A binder to this site on the XisI protein from Thiotrichaceae faces mixed chemistry: aromatic and aliphatic side chains, which favor burial, lie beside polar and acidic groups, which are costly to strip of water. The binder here is a nanobody. Its structures and all outcomes described are computed predictions rather than measurements.

Target sequence: MVELIRKAIKTLINRHATYKSRNPQIERQKLIDTEHDHYQLVTIGWHNDKRVYHCSIHLDIKDEKIWIQQNLTESDLEEELIALGIAKKDIIYGFLPPYLRAR

Starting nanobody sequence: QVQLVESGGGLVQAGGSLRLSCVVSGSIPLVLFMGWYRQAPGKQRELVAAILNSGGTSYVDSVKGRFTISKDNAKKTVYLQMNSLKPEDTADYFCNLNATGPELETVWGQGTQVTVSS

Each trial makes replacements in the template, the best design so far, which is initially the starting nanobody. CDR1, CDR2 and CDR3 are its binding loops.

## Trial 1: Leu30 and Leu52

The nanobody receives valine in place of Leu30, a CDR1 residue resting on target His54, and glutamate in place of Leu52, a CDR2 residue lying against target Tyr93 and Phe95. The variant is expected to be a weaker binder than the template. It cannot be placed reliably on the target. Charge beside the aromatic rings may be unfavorable, but either replacement could be responsible.

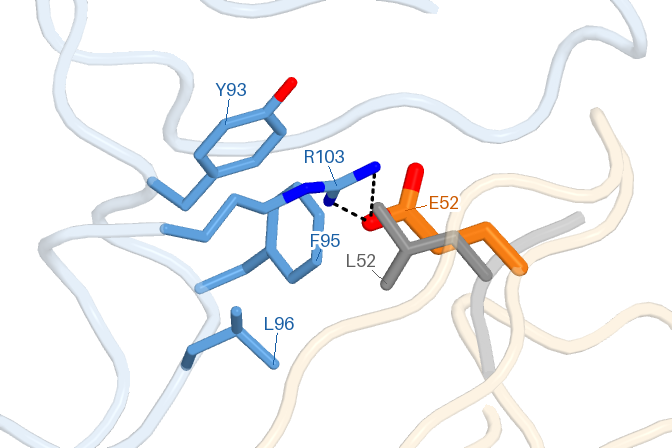
Glutamate (orange) in place of Leu52 (gray), with target Tyr93, Phe95, Leu96 and Arg103 (blue). Each close-up shows one of several predicted models, with close polar atoms joined by dashes; the description keeps to bonds found in a majority of the models.

## Trial 2: Ala99

This trial puts isoleucine in place of Ala99, a CDR3 residue without consistent target contact. Predicted binding is about the same. Isoleucine also finds no steady partner, which probably explains why the added bulk gains nothing.

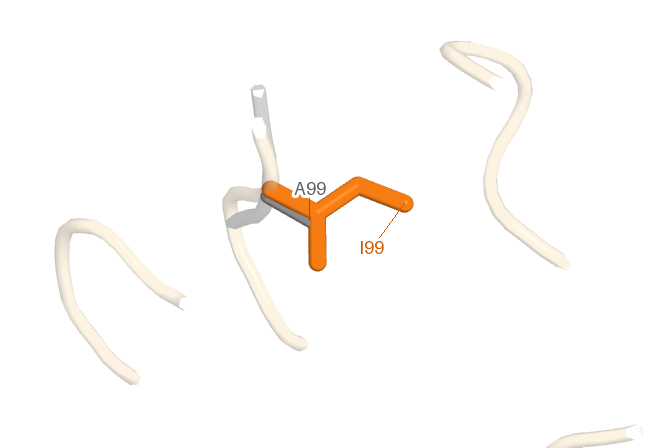
Isoleucine in place of Ala99, with no target residue near enough to draw.

## Trial 3: Leu30

Tyrosine in place of Leu30 alters the CDR1 side chain that meets target His54. A weaker binder is expected, and its position on the target is uncertain. The larger, rigid ring may fit poorly where leucine sits.

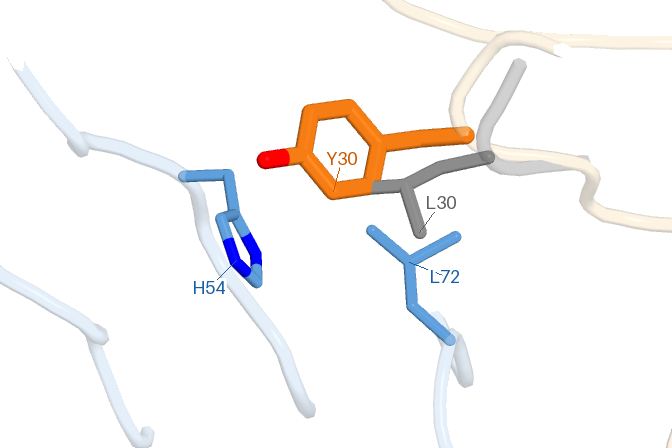
Tyrosine in place of Leu30, with target His54 and Leu72.

## Trial 4: Phe33

CDR1 takes aspartate in place of Phe33, whose ring lies against target Phe95 and Leu96. The result is expected to be a much weaker binder. No dependable binding geometry emerges, but exchanging a large nonpolar surface for a strongly hydrated carboxylate is likely to be costly on this hydrophobic patch.

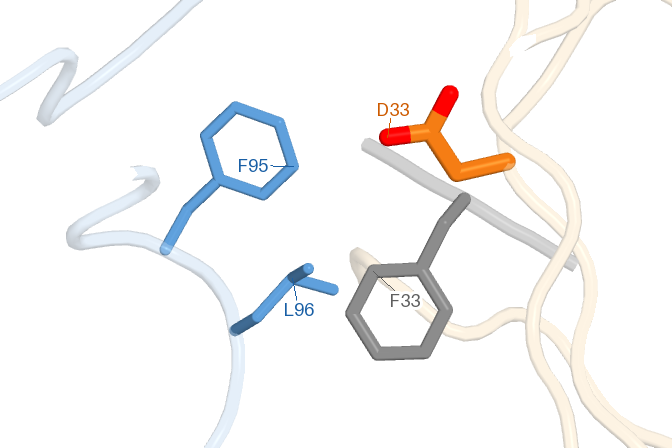
Aspartate in place of Phe33, overlaid on the template's pose, with target Phe95 and Leu96.

## Trial 5: Asn53 and Thr100

Arginine in place of Asn53 in CDR2 accompanies aspartate in place of Thr100 in CDR3. The asparagine grazes target Asn71 through Glu74, and the threonine rests on target Leu72. The variant is expected to be neither a stronger nor a weaker binder.

Arg53 lies against target Leu72, hydrogen-bonds to its backbone and forms a salt bridge with target Glu74. Asp100 hydrogen-bonds to target Gln70, and nanobody Asp61 pairs with target Arg103. These interactions may only repay the cost of dehydrating the charges.

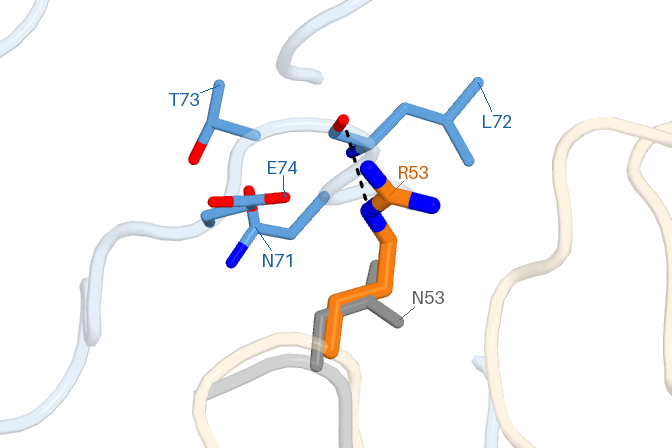
Arginine in place of Asn53, with target Asn71, Leu72, Thr73 and Glu74.

## Trial 6: Leu52

Asparagine in place of Leu52 changes the CDR2 contact with target Tyr93 and Phe95. The prediction is a much weaker binder, with no trustworthy placement. Because the two side chains are similar in size, the likely cause is the polarity of the amide against the aromatic rings.

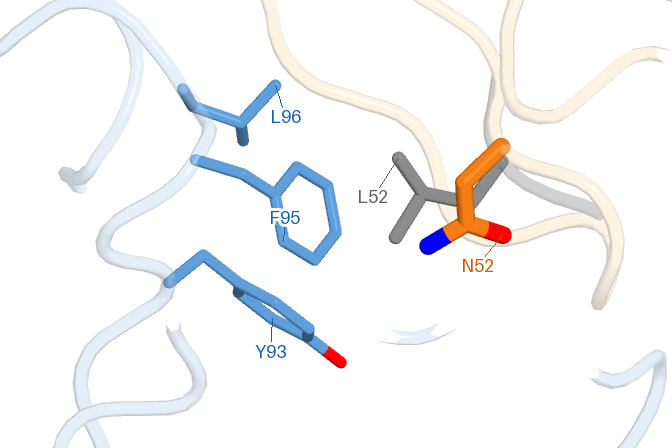
Asparagine in place of Leu52, overlaid on the template's pose, with target Tyr93, Phe95 and Leu96.

## Trial 7: Val31

Isoleucine in place of Val31 enlarges a CDR1 residue that only brushes target Leu72. Expected binding is essentially unchanged. Isoleucine skims target Asn71 and Leu72, apparently too lightly for an extra carbon to matter.

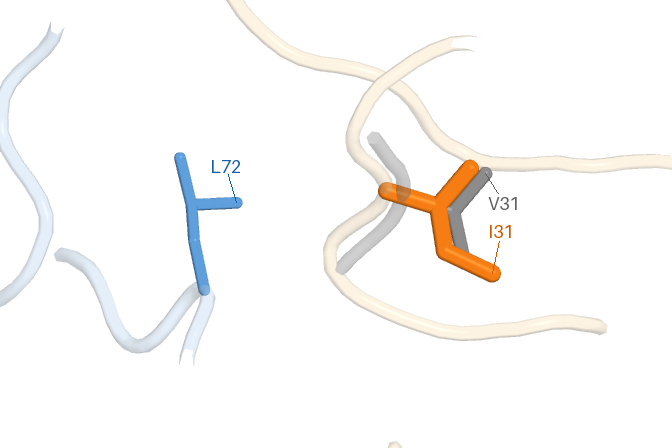
Isoleucine in place of Val31, with target Leu72.

## Trial 8: Phe33 and Leu52

The nanobody carries threonine in place of Phe33, which contacts target Phe95 and Leu96, and tryptophan in place of Leu52, which contacts target Tyr93 and Phe95. A binder of similar strength is expected. Thr33 retains only Phe95, whereas Trp52 spans Tyr93, Phe95 and Leu96; nanobody Thr100 also gains a hydrogen bond to target Gln70. Tryptophan may cover surface that phenylalanine vacates, although neither replacement is tested alone.

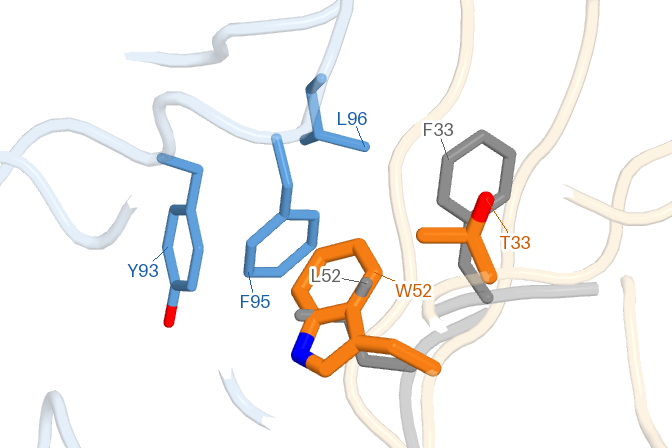
Tryptophan in place of Leu52 and threonine in place of Phe33, with target Tyr93, Phe95 and Leu96.

## Trial 9: Thr100

In CDR3, isoleucine stands in place of Thr100, which touches target Leu72. This design is expected to bind about as well as the template. Isoleucine keeps the same contact, suggesting that the threonine hydroxyl is dispensable.

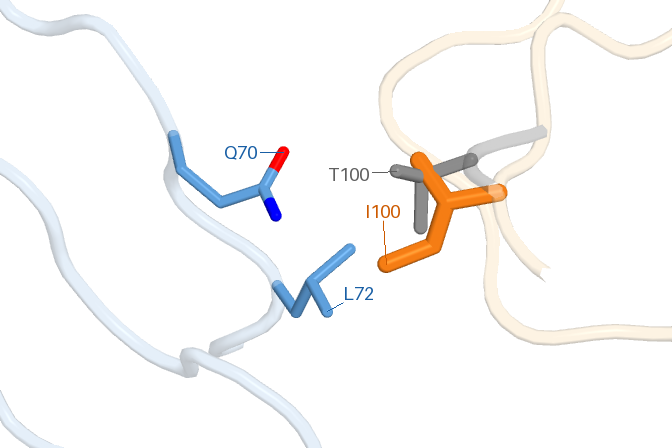
Isoleucine in place of Thr100, with target Gln70 and Leu72.

## Trial 10: Tyr59

The replacement is tryptophan in place of Tyr59, a CDR2 residue in marginal contact with target Leu100. Little change in affinity is predicted. Trp59 only grazes target Tyr99 and Leu100. Nanobody Thr57 gains a backbone hydrogen bond to target Arg103, which nanobody Ser58 now touches, but framework Val60 loses target Leu100. The gains and the loss may cancel.

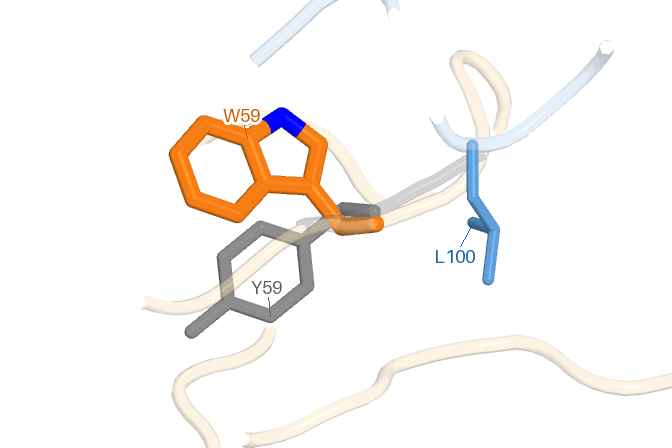
Tryptophan in place of Tyr59, with target Leu100.

## Trial 11: Ser54 and Ser58

CDR2 receives asparagine in place of Ser54 and tryptophan in place of Ser58. Ser54 sits against target Asp76, while Ser58 touches target Leu100 and hydrogen-bonds to its backbone. Together they are expected to give a much weaker binder, whose orientation is unresolved. Tryptophan may be too bulky, or asparagine may disturb the close approach to Asp76; the trial cannot distinguish these.

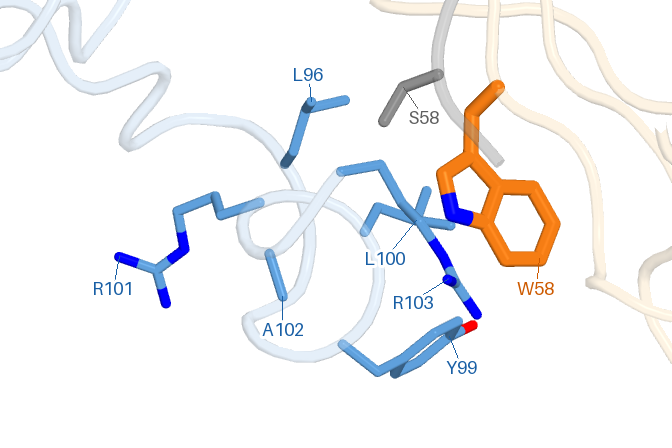
Tryptophan in place of Ser58, with target residues including Leu96, Tyr99, Leu100 and Arg103.

## Trial 12: Leu52

Proline is tried in place of Leu52, the CDR2 partner of target Tyr93 and Phe95. Modelled binding stays roughly level. Pro52 keeps only Phe95, but the backbone of nanobody Gly56 now hydrogen-bonds to Tyr93. Nanobody Ser54 leaves target Asp76 and hydrogen-bonds to the backbone of target Glu74. An adjustment of the loop may offset the lost packing.

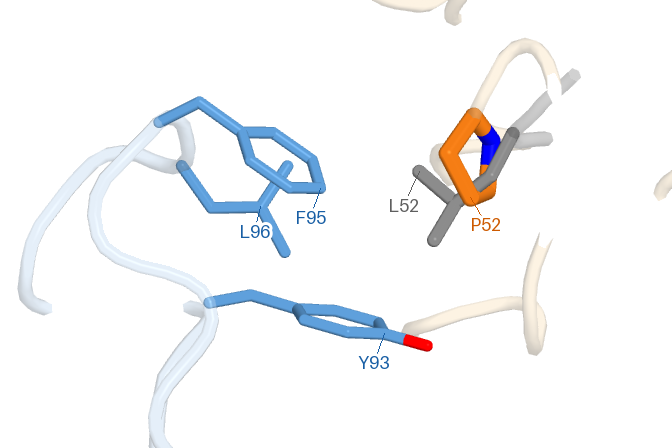
Proline in place of Leu52, with target Tyr93, Phe95 and Leu96.

## Trial 13: Leu52

Methionine in place of Leu52 offers an unbranched side chain where leucine meets target Tyr93 and Phe95. The variant is expected to be a comparable binder. Both contacts persist, suggesting that nonpolar character matters more here than exact shape.

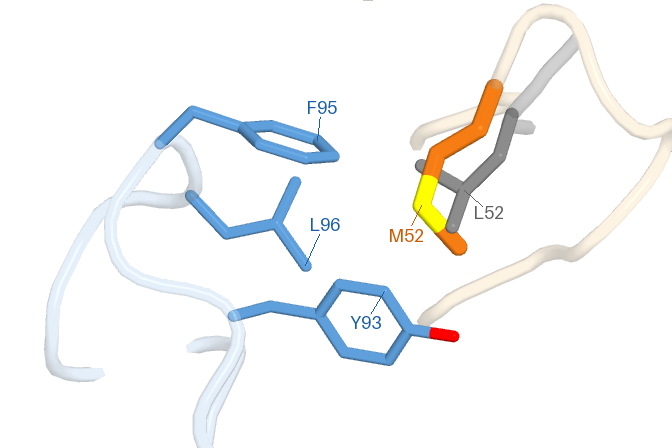
Methionine in place of Leu52, with target Tyr93, Phe95 and Leu96.

## Trial 14: Phe33 and Ser54

Serine in place of Phe33, which covers target Phe95 and Leu96, is combined with asparagine in place of Ser54, which adjoins target Asp76. This nanobody is expected to be a weaker binder, and its contacts cannot be assigned with confidence. Lost hydrophobic coverage is a plausible cause, but the asparagine, also present in trial 11, may contribute.

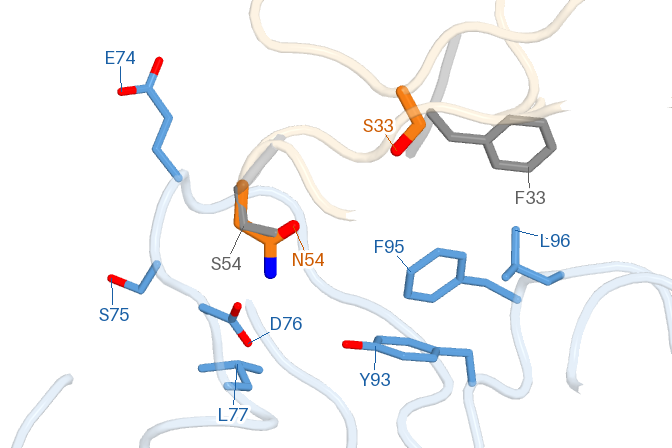
Asparagine in place of Ser54 and serine in place of Phe33, overlaid on the template's pose, with target residues including Asp76, Phe95 and Leu96.

## Trial 15: Leu32 and Gly56

The template, still the starting sequence, takes methionine in place of Leu32 in CDR1 and lysine in place of Gly56 in CDR2. The leucine contacts target Gln70, Leu72 and Phe95, while the glycine has no stable partner. The variant is expected to be a much stronger binder and becomes the template.

Met32 keeps Gln70 and Phe95 but loses Leu72. Lys56 forms salt bridges with target Asp76, Glu78 and Glu79, and nanobody Asn53 settles against target Glu74. A long, positively charged side chain reaching this acidic cluster could explain the gain, although the two replacements are not separated.

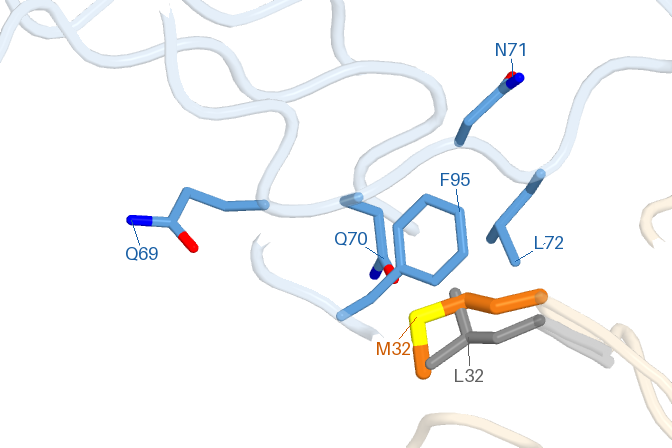
Methionine in place of Leu32, with target Gln69, Gln70, Asn71, Leu72 and Phe95.

## Trial 16: Met32

Valine in place of Met32 shortens the CDR1 side chain touching target Gln70 and Phe95. No appreciable change in binding is expected, so the template keeps methionine. Val32 contacts only Phe95, and nanobody Lys56 additionally leans on target Tyr93. The preceding gain thus seems not to require methionine, which points indirectly to the lysine.

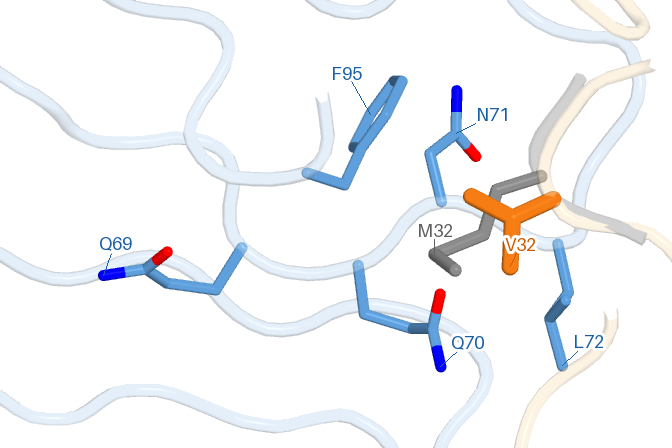
Valine in place of Met32, with target Gln69, Gln70, Asn71, Leu72 and Phe95.

## Trial 17: Ser58

Phenylalanine goes in place of Ser58, the CDR2 residue that touches target Leu100 and hydrogen-bonds to its backbone. A stronger binder is expected, and the replacement is kept. Phe58 gives up the hydrogen bond but lies against target Tyr93, Leu96 and Leu100, so added nonpolar burial probably outweighs the loss. The contrast with trial 11 could reflect tryptophan's greater size, the accompanying asparagine or the different template.

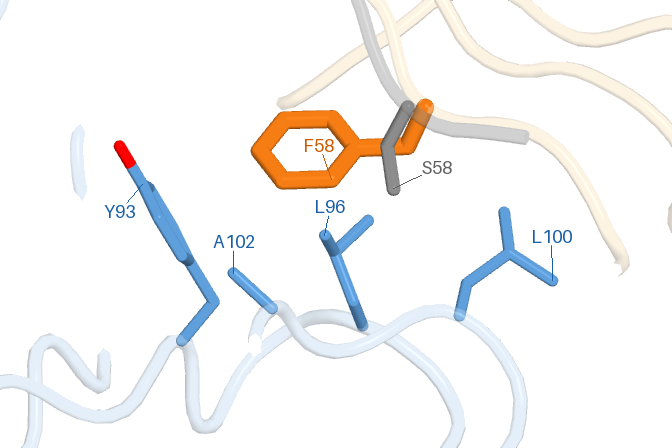
Phenylalanine in place of Ser58, with target Tyr93, Leu96, Leu100 and Ala102.

## Final design and site preferences

The best design has methionine in place of Leu32, lysine in place of Gly56 and phenylalanine in place of Ser58. It is expected to be a much stronger binder than the starting nanobody, and its interface is predicted with moderate confidence.

Final sequence: QVQLVESGGGLVQAGGSLRLSCVVSGSIPLVMFMGWYRQAPGKQRELVAAILNSGKTFYVDSVKGRFTISKDNAKKTVYLQMNSLKPEDTADYFCNLNATGPELETVWGQGTQVTVSS

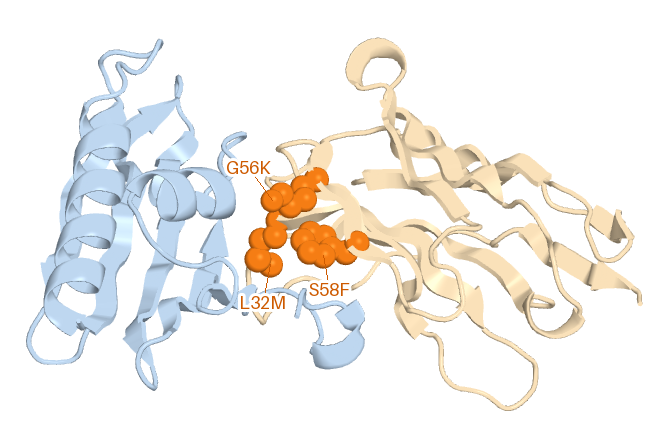
The final complex, with the target pale blue, the nanobody pale orange and side chains that differ from the start as orange spheres.

The predictions favor nonpolar coverage of target Tyr93, Phe95, Leu96 and Leu100, supplied by nanobody Phe33, Leu52 and Phe58, with framework Leu47 and Val60 alongside. They also favor the designs with lysine at nanobody position 56, facing target Asp76, Glu78 and Glu79. On the nanobody, position 52 accepts leucine, methionine or proline, position 32 accepts methionine or valine, and position 30, beside target His54, fares best with leucine among the variants tried.

The predictions argue against aspartate at nanobody position 33, asparagine at 52 and tyrosine at 30. Glutamate at 52, serine at 33, valine at 30, asparagine at 54 and tryptophan at 58 warrant caution, although each appears only in paired replacements. Enlarging peripheral side chains brings no predicted benefit, and new polar contacts do not always help. The favored binder covers the hydrophobic patch and places a positive charge at the neighboring acidic cluster.